Target, the bacterial UPF0102 protein KC871_01170: MNTTQVGRQAEQAAVQWLLQNGYQIIDQNWQTRWCEIDIITKKANVIFFVEVRYRRNDAWGDGIDSITPRKLQQMQFAAELWLTQAKWSHDASLCAMAVAGQPPVVSAFIEL

Starting binder: MDPRMKALVELVDAMDDEDEEPFEEIIDEFMGGEIATLEDFAEVLRRILRESKNLSPEMRAHVERVLRRLEAAL

Computed backbone of the complex, before any changes:
């Protein structure tokens, strides 16, 4: 299975987990020239901006613990831009979702 | 909201595709933590107004408006 197929499977696992836990999917892979958001989801009148991080195993890699201050700043910018364009005035939260293994399984969902 | 983040989002939201090149540097500097104060942000906007060759008149007016607001807060 190539890297593109693994990324799609990880995102599919994230979406299914969110749906099973009462979230409504608003958008996936929202992009501008400068930023992107993996999943935009809603529950109880709150928007959640979700960064999906996949690791094939628990060794070294791109888990939630690898989100740098620069990446966090980029995520904050993307979220604020989306909120401005959508004219959303209610609560919003920036989140990360850890997906691991083969098949991909959600192992954590946290607010950042 | 961080006033610097708010100003940056306002400028980016006002852009069209033709205006985007002059702002790549400010976005990168912001994300790298190099724009620590409102005064730093104002100086970057002054540089854009001084040096940009391809800024549309509408976008130039937006930058000038944001700059005046930042200067009034200093």
């Amino acid at each position: 299975m190539n890297t593109t197929q693994v990324g799609r499977q990880a995102e599919q696992a994230a979406v299914q987990w969110l749906l099973q836990n009462g979230y409504q999917i608003i958008d996936q892979n929202w992009q501008t020239r400068w930023c992107e958001i993996d999943i935009i989801t809603k529950k109880a009148n709150v928007i959640f901006f979700v960064e999906v991080r996949y690791r094939r195993n628990d060794a070294w890699g791109d888990g939630i613990d690898s989100i740098t201050p620069r990446k966090l700043q980029q995520m904050q910018f993307a979220a604020e831009l989306w909120l401005t364009q959508a004219k959303w005035s209610h609560d919003a939260s920036l989140c990360a979702m850890a997906v691991a293994g083969q098949p991909p399984v959600v192992s954590a969902f946290i607010e950042l | 909201m961080d006033p610097r983040m708010k100003a940056l989002v306002e400028l980016v939201d006002a852009m069209d595709d033709e205006d985007e090149e002059p702002f790549e540097e400010i976005i990168d500097e912001f994300m790298g933590g190099e724009i620590a104060t409102l005064e730093d942000f104002a100086e970057v906007l002054r540089r854009i107004l001084r040096e940009s060759k391809n800024l549309s008149p509408e976008m130039r007016a937006h930058v000038e408006r944001v700059l005046r607001r930042l200067e009034a807060a200093l």

All structures and outcomes here are computed predictions about the binding interface, not measurements.

## Design 1

Problem: The binder's Lys6, in helix 1, has no stable contact with the target. What does Lys6→Arg do?

Solution: The swap is predicted to be harmless but brings no gain, so it is not kept. Arginine also stays clear of the target and preserves the charge, which probably explains the tie.

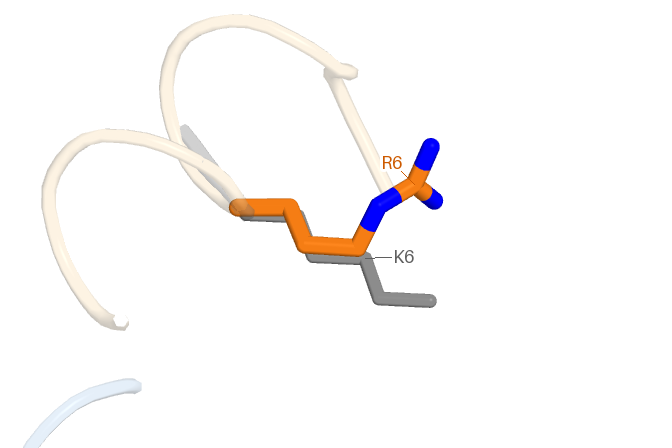
Lys6→Arg, with the old side chain gray and the new one orange; target residues, otherwise blue, are too distant to appear. Here and below, any dashes link polar atoms that lie close in one sampled model; only those that persist from model to model count as bonds in the text.

## Design 2

Problem: The binder's Met5 rests against target Gln76 and Phe77, and its Asp28 forms a salt bridge with target Arg70. How does Met5→Ser + Asp28→Asn fare?

Solution: The pair is predicted to be harmful and is dropped. Ser5 only grazes the target, and Asn28 loses the bridge. Elsewhere, binder Asp2, Lys6 and Phe30 gain contacts, while Val12 and Glu20 lose some. Either the reduced packing or the missing charge could be responsible.

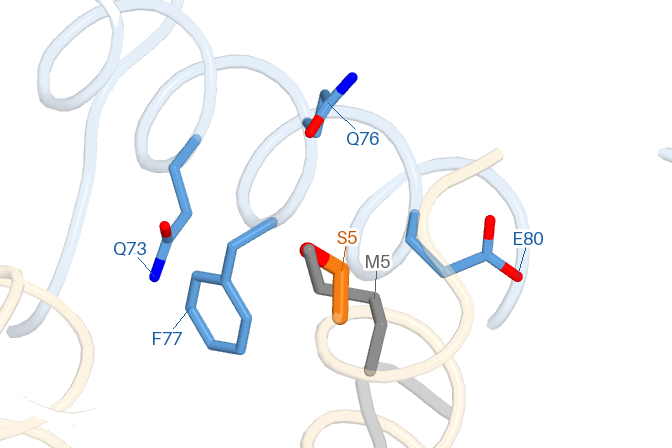
Met5→Ser beside target Gln73, Gln76, Phe77 and Glu80.

## Design 3

Problem: Val12, in binder helix 1, nestles against target Trp34, Phe77 and Leu81. What follows from Val12→Trp?

Solution: It is predicted to be very harmful, and valine stays. The binder can no longer be placed reliably, perhaps because tryptophan is too bulky for the space among these hydrophobic residues.

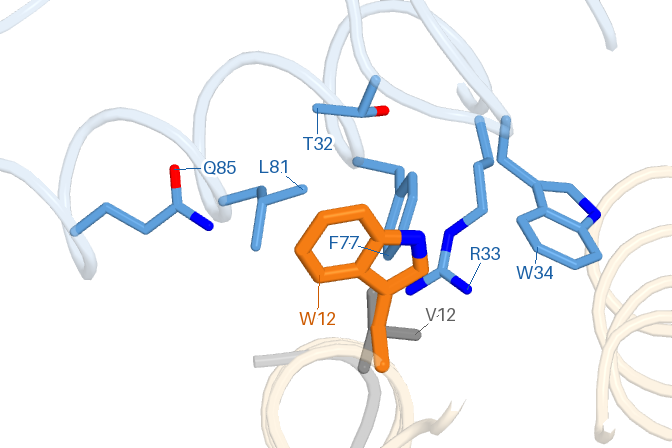
Val12→Trp with target residues including Trp34, Phe77 and Leu81.

## Design 4

Problem: Gly32, in binder helix 2, just brushes target Arg70. Does Gly32→Ala matter?

Solution: Predicted to be harmless, it leaves the parent sequence in place. Alanine meets Arg70 just as lightly, so its methyl group seems to add little.

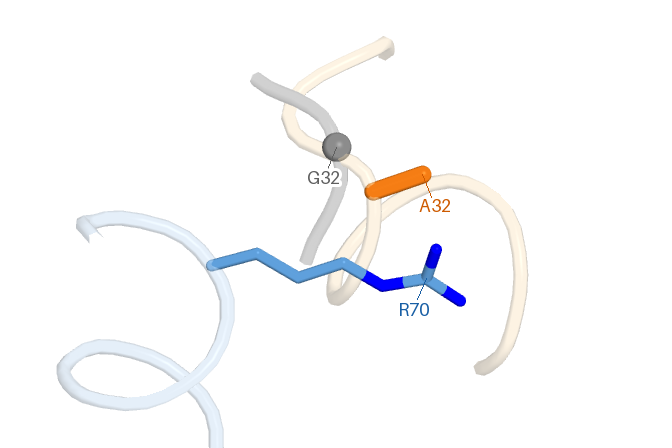
Gly32→Ala near target Arg70.

## Design 5

Problem: Binder Val9 lies against target Phe77, Glu80 and Leu81. Binder Glu20 touches target Arg33 and Trp34, forming a salt bridge with the arginine. What about Val9→Phe + Glu20→Leu?

Solution: Together they are predicted to be very harmful, and neither is kept. No dependable binding arrangement emerges. Crowding at position 9 and the loss of the bridge are both plausible causes.

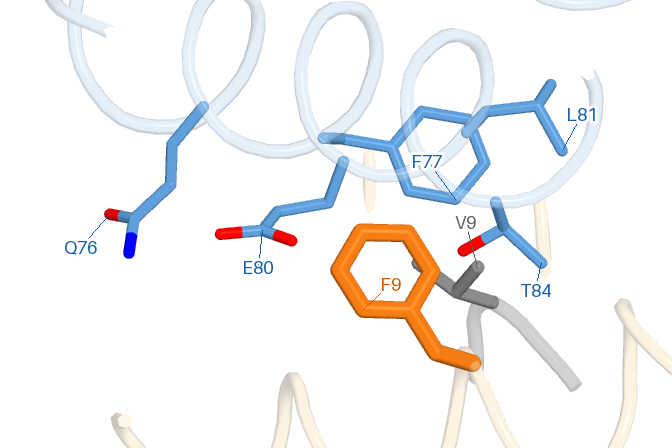
Val9→Phe among target Gln76, Phe77, Glu80, Leu81 and Thr84.

## Design 6

Problem: Phe30, in binder helix 2, leans on target Gln73. What is the effect of Phe30→Ser?

Solution: This swap is predicted to be very harmful and is discarded. The binder's placement becomes uncertain. A small polar group probably cannot replace the ring's packing, whether against the target or within the binder.

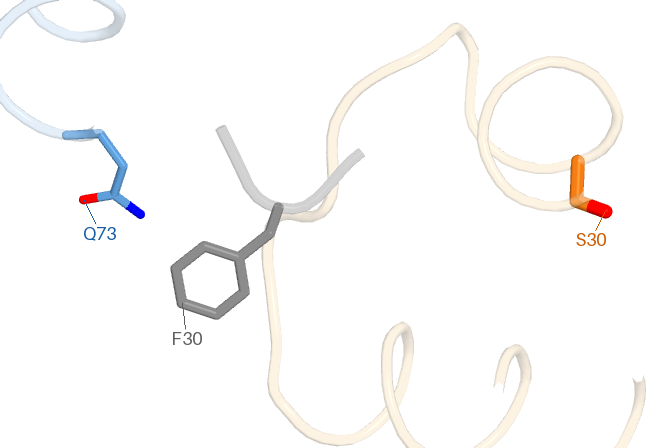
Phe30→Ser overlaid on the parent's pose, with target Gln73.

## Design 7

Problem: Leu8, in binder helix 1, contacts target Phe77. How does Leu8→Glu turn out?

Solution: Glutamate is predicted to be very harmful here and is not adopted. The complex has no trustworthy geometry, likely because burying a charge against a nonpolar ring is costly.

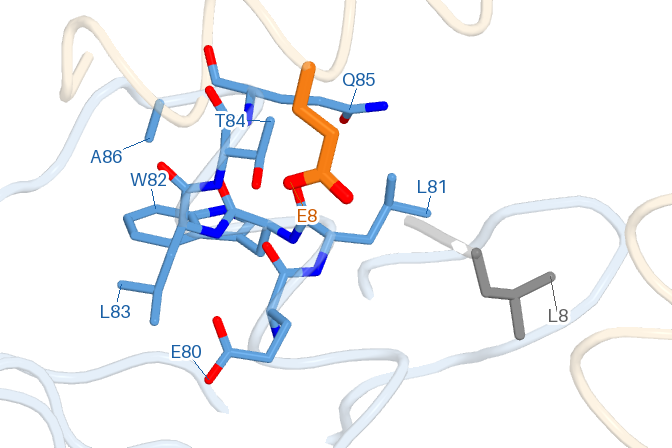
Leu8→Glu overlaid on the parent's pose, with target Glu80 through Ala86.

## Design 8

Problem: Binder Leu8 still sits against target Phe77. What happens with Leu8→Ala?

Solution: The swap is predicted to be helpful and enters the parent sequence. Ala8 keeps the Phe77 contact, so the contacts alone do not explain the gain. A smaller side chain that remains nonpolar may let the helix settle more comfortably.

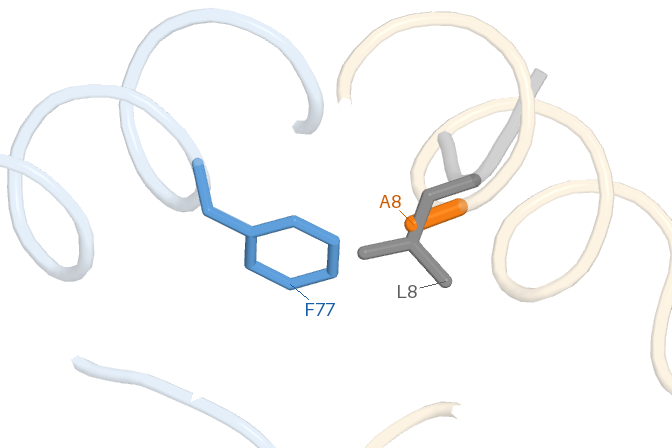
Leu8→Ala next to target Phe77.

## Design 9

Problem: Binder Glu20 pairs with target Arg33 and touches Trp34, while binder Phe30 now has a backbone hydrogen bond to target Gln73. What does Glu20→Ala + Phe30→Asp do?

Solution: The combination is predicted to be very harmful and is set aside. No clear binding mode remains. Losing the ring is a likely cause, given the serine result, but this design cannot separate the swaps.

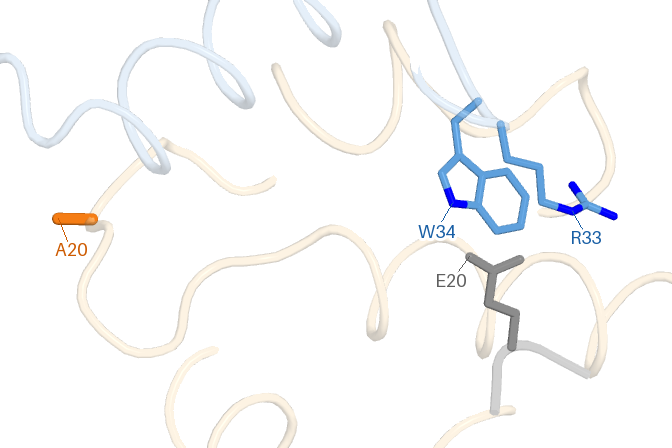
Glu20→Ala overlaid on the parent's pose, with target Arg33 and Trp34.

## Design 10

Problem: Glu20, in binder helix 2, reaches target Trp34 and makes a salt bridge to Arg33. How does Glu20→Asp compare?

Solution: It is predicted to be very harmful, so glutamate remains. The binder finds no reliable position even though its charge is unchanged. Aspartate's shorter reach or weaker preference for helices may be the reason.

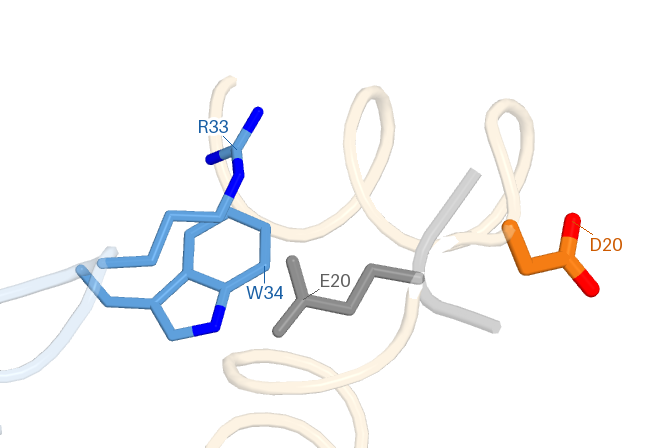
Glu20→Asp overlaid on the parent's pose, with target Arg33 and Trp34.

## Design 11

Problem: Val9, in binder helix 1, meets target Phe77, Glu80 and Leu81. What does Val9→Phe do alone?

Solution: By itself it is predicted to be very harmful, and it is dropped. How the chains meet becomes unclear, suggesting that a site suited to compact valine has no room for a ring.

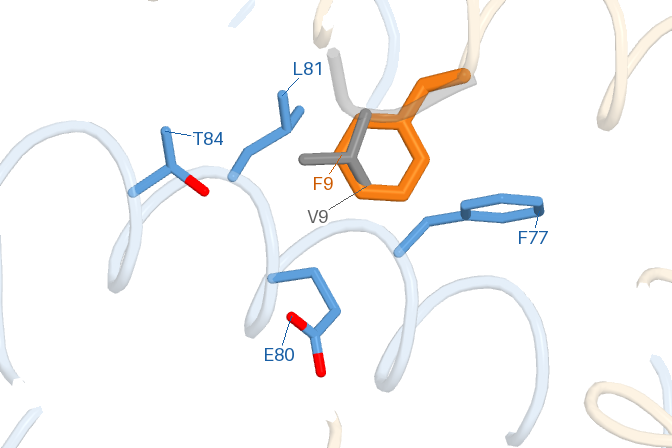
Val9→Phe beside target Phe77, Glu80, Leu81 and Thr84.

## Design 12

Problem: Val44, in binder helix 3, makes no lasting contact with the target. What comes of Val44→Pro?

Solution: Proline is predicted to be helpful and joins the parent sequence alongside Ala8. It has no lasting target contact either, so the contacts offer no explanation. Proline often bends or interrupts helices and might subtly reshape the binder.

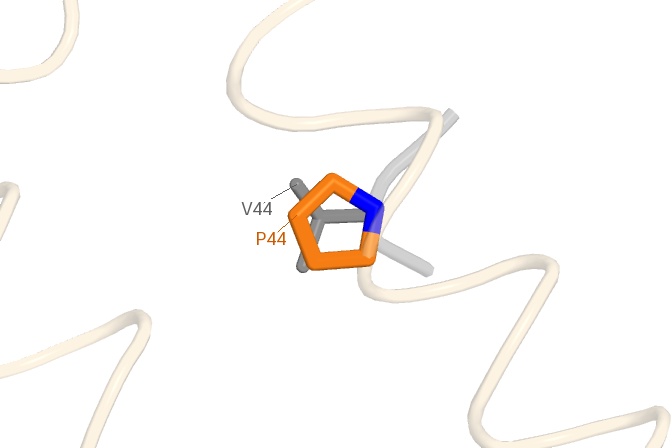
Val44→Pro, with no target residue near enough to show.

## Design 13

Problem: In the new parent sequence, binder Glu20 only skims target Arg33 and Trp34. How does Glu20→Pro fare?

Solution: This swap is predicted to be very harmful and is not retained. The binding geometry is unresolved. Proline lacks the backbone NH used in helical hydrogen bonds and may distort helix 2, which faces the target.

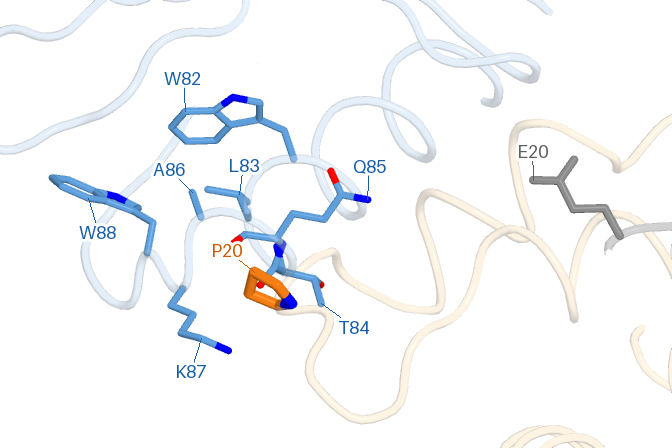
Glu20→Pro overlaid on the parent's pose, with target Trp82 through Trp88.

## Design 14

Problem: Binder Glu20 lightly touches target Arg33 and Trp34, and binder Glu24 lies against Arg33 in a salt bridge. What results from Glu20→Leu + Glu24→Arg?

Solution: The pair is predicted to be very harmful and is discarded. Both new side chains touch target Trp34, but Arg24 puts a positive charge against Arg33, and binder Met31 loses its backbone hydrogen bond to target Gln74. Repulsion is the likeliest cause, though neither swap is tested alone.

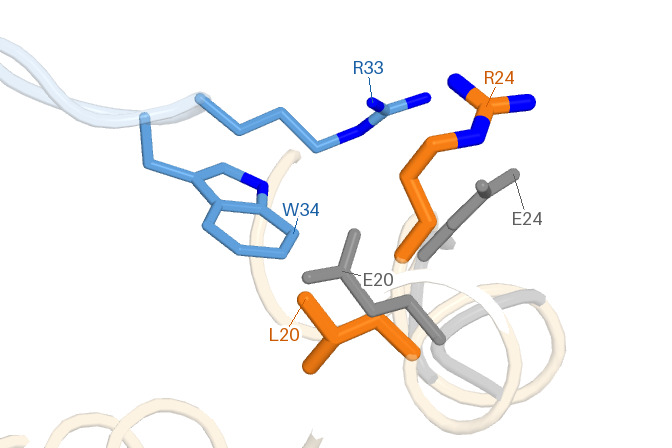
Glu20→Leu + Glu24→Arg with target Arg33 and Trp34.

## Design 15

Problem: Met1, in the binder's opening loop, touches target Glu80. Binder Phe30 meets target Gln73 through packing and a backbone hydrogen bond. What about Met1→Tyr + Phe30→Tyr?

Solution: These swaps are predicted to be very harmful, and the parent sequence stands. The binder has no convincing placement. An added hydroxyl at position 30 or a rigid ring at position 1 could each fit poorly.

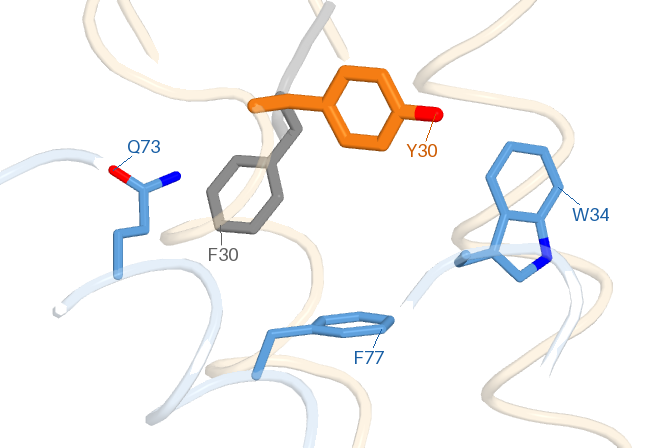
Phe30→Tyr overlaid on the parent's pose, with target Trp34, Gln73 and Phe77.

## Design 16

Problem: Binder Glu20 grazes target Arg33 and Trp34. Met31, in binder helix 2, rests on target Gln74 and Phe77, with a backbone hydrogen bond to Gln74. What does Glu20→Ala + Met31→Leu do?

Solution: The pair is predicted to be helpful, and both swaps are carried forward. Ala20 sits against Arg33 and Trp34, while Leu31 keeps methionine's contacts and adds Trp34. Binder Glu24 loses its packing against Arg33 but keeps the salt bridge. Better nonpolar coverage of Trp34 may explain the gain, though neither swap can be credited alone.

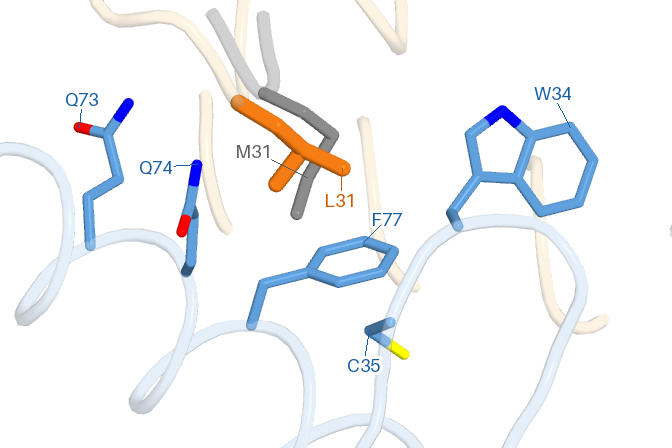
Met31→Leu among target Trp34, Cys35, Gln73, Gln74 and Phe77.

## Design 17

Problem: Binder Ala20 lies against target Arg33 and Trp34. What is the effect of Ala20→Asp?

Solution: Aspartate is predicted to be very harmful, so alanine stays. No reliable complex emerges despite the nearby arginine. Since glutamate is tolerated here, the trouble may be a charge held close to the backbone, or a less stable helix.

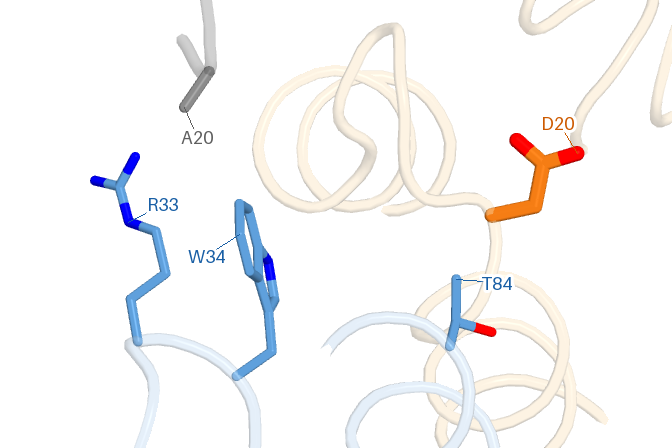
Ala20→Asp overlaid on the parent's pose, with target Arg33, Trp34 and Thr84.

## What does this target want from a binder?

The best is Design 16, which carries Leu8→Ala + Glu20→Ala + Met31→Leu + Val44→Pro and is predicted to be far better than the start, with a confidently modelled interface.

Its sequence: MDPRMKAAVELVDAMDDEDAEPFEEIIDEFLGGEIATLEDFAEPLRRILRESKNLSPEMRAHVERVLRRLEAAL

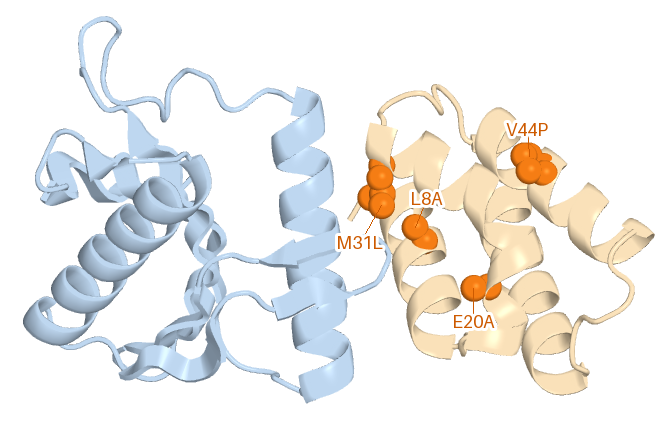
The whole final complex, with the target pale blue, the binder pale orange and side chains that differ from the start as orange spheres.

The predictions favor a closely fitted nonpolar surface around target Trp34, Phe77 and Leu81. Binder Met5, Ala8, Val9, Val12 and Leu31 cover Phe77, and both valines also reach Leu81. Binder Val12, Met15, Ala20, Ile27 and Leu31 surround Trp34. Compact side chains suit positions 8, 9 and 12, while alanine at 20 and leucine at 31 are favored as a pair.

Polar contacts border this patch. Binder Glu24 supplies a negative partner for target Arg33, and binder Phe30 and Leu31 make backbone hydrogen bonds to target Gln73 and Gln74, respectively. Binder Met1 touches target Glu80, and binder Asp13 touches target Thr84. The predictions also favor keeping phenylalanine at 30 and, for unclear reasons, placing proline at 44.

They disfavor large aromatic rings at binder positions 9 and 12, glutamate at 8, serine at 30, and aspartate or proline at 20. On the weaker evidence of paired swaps, they also argue against a positive charge facing target Arg33, and against shrinking binder Met5 while neutralizing Asp28.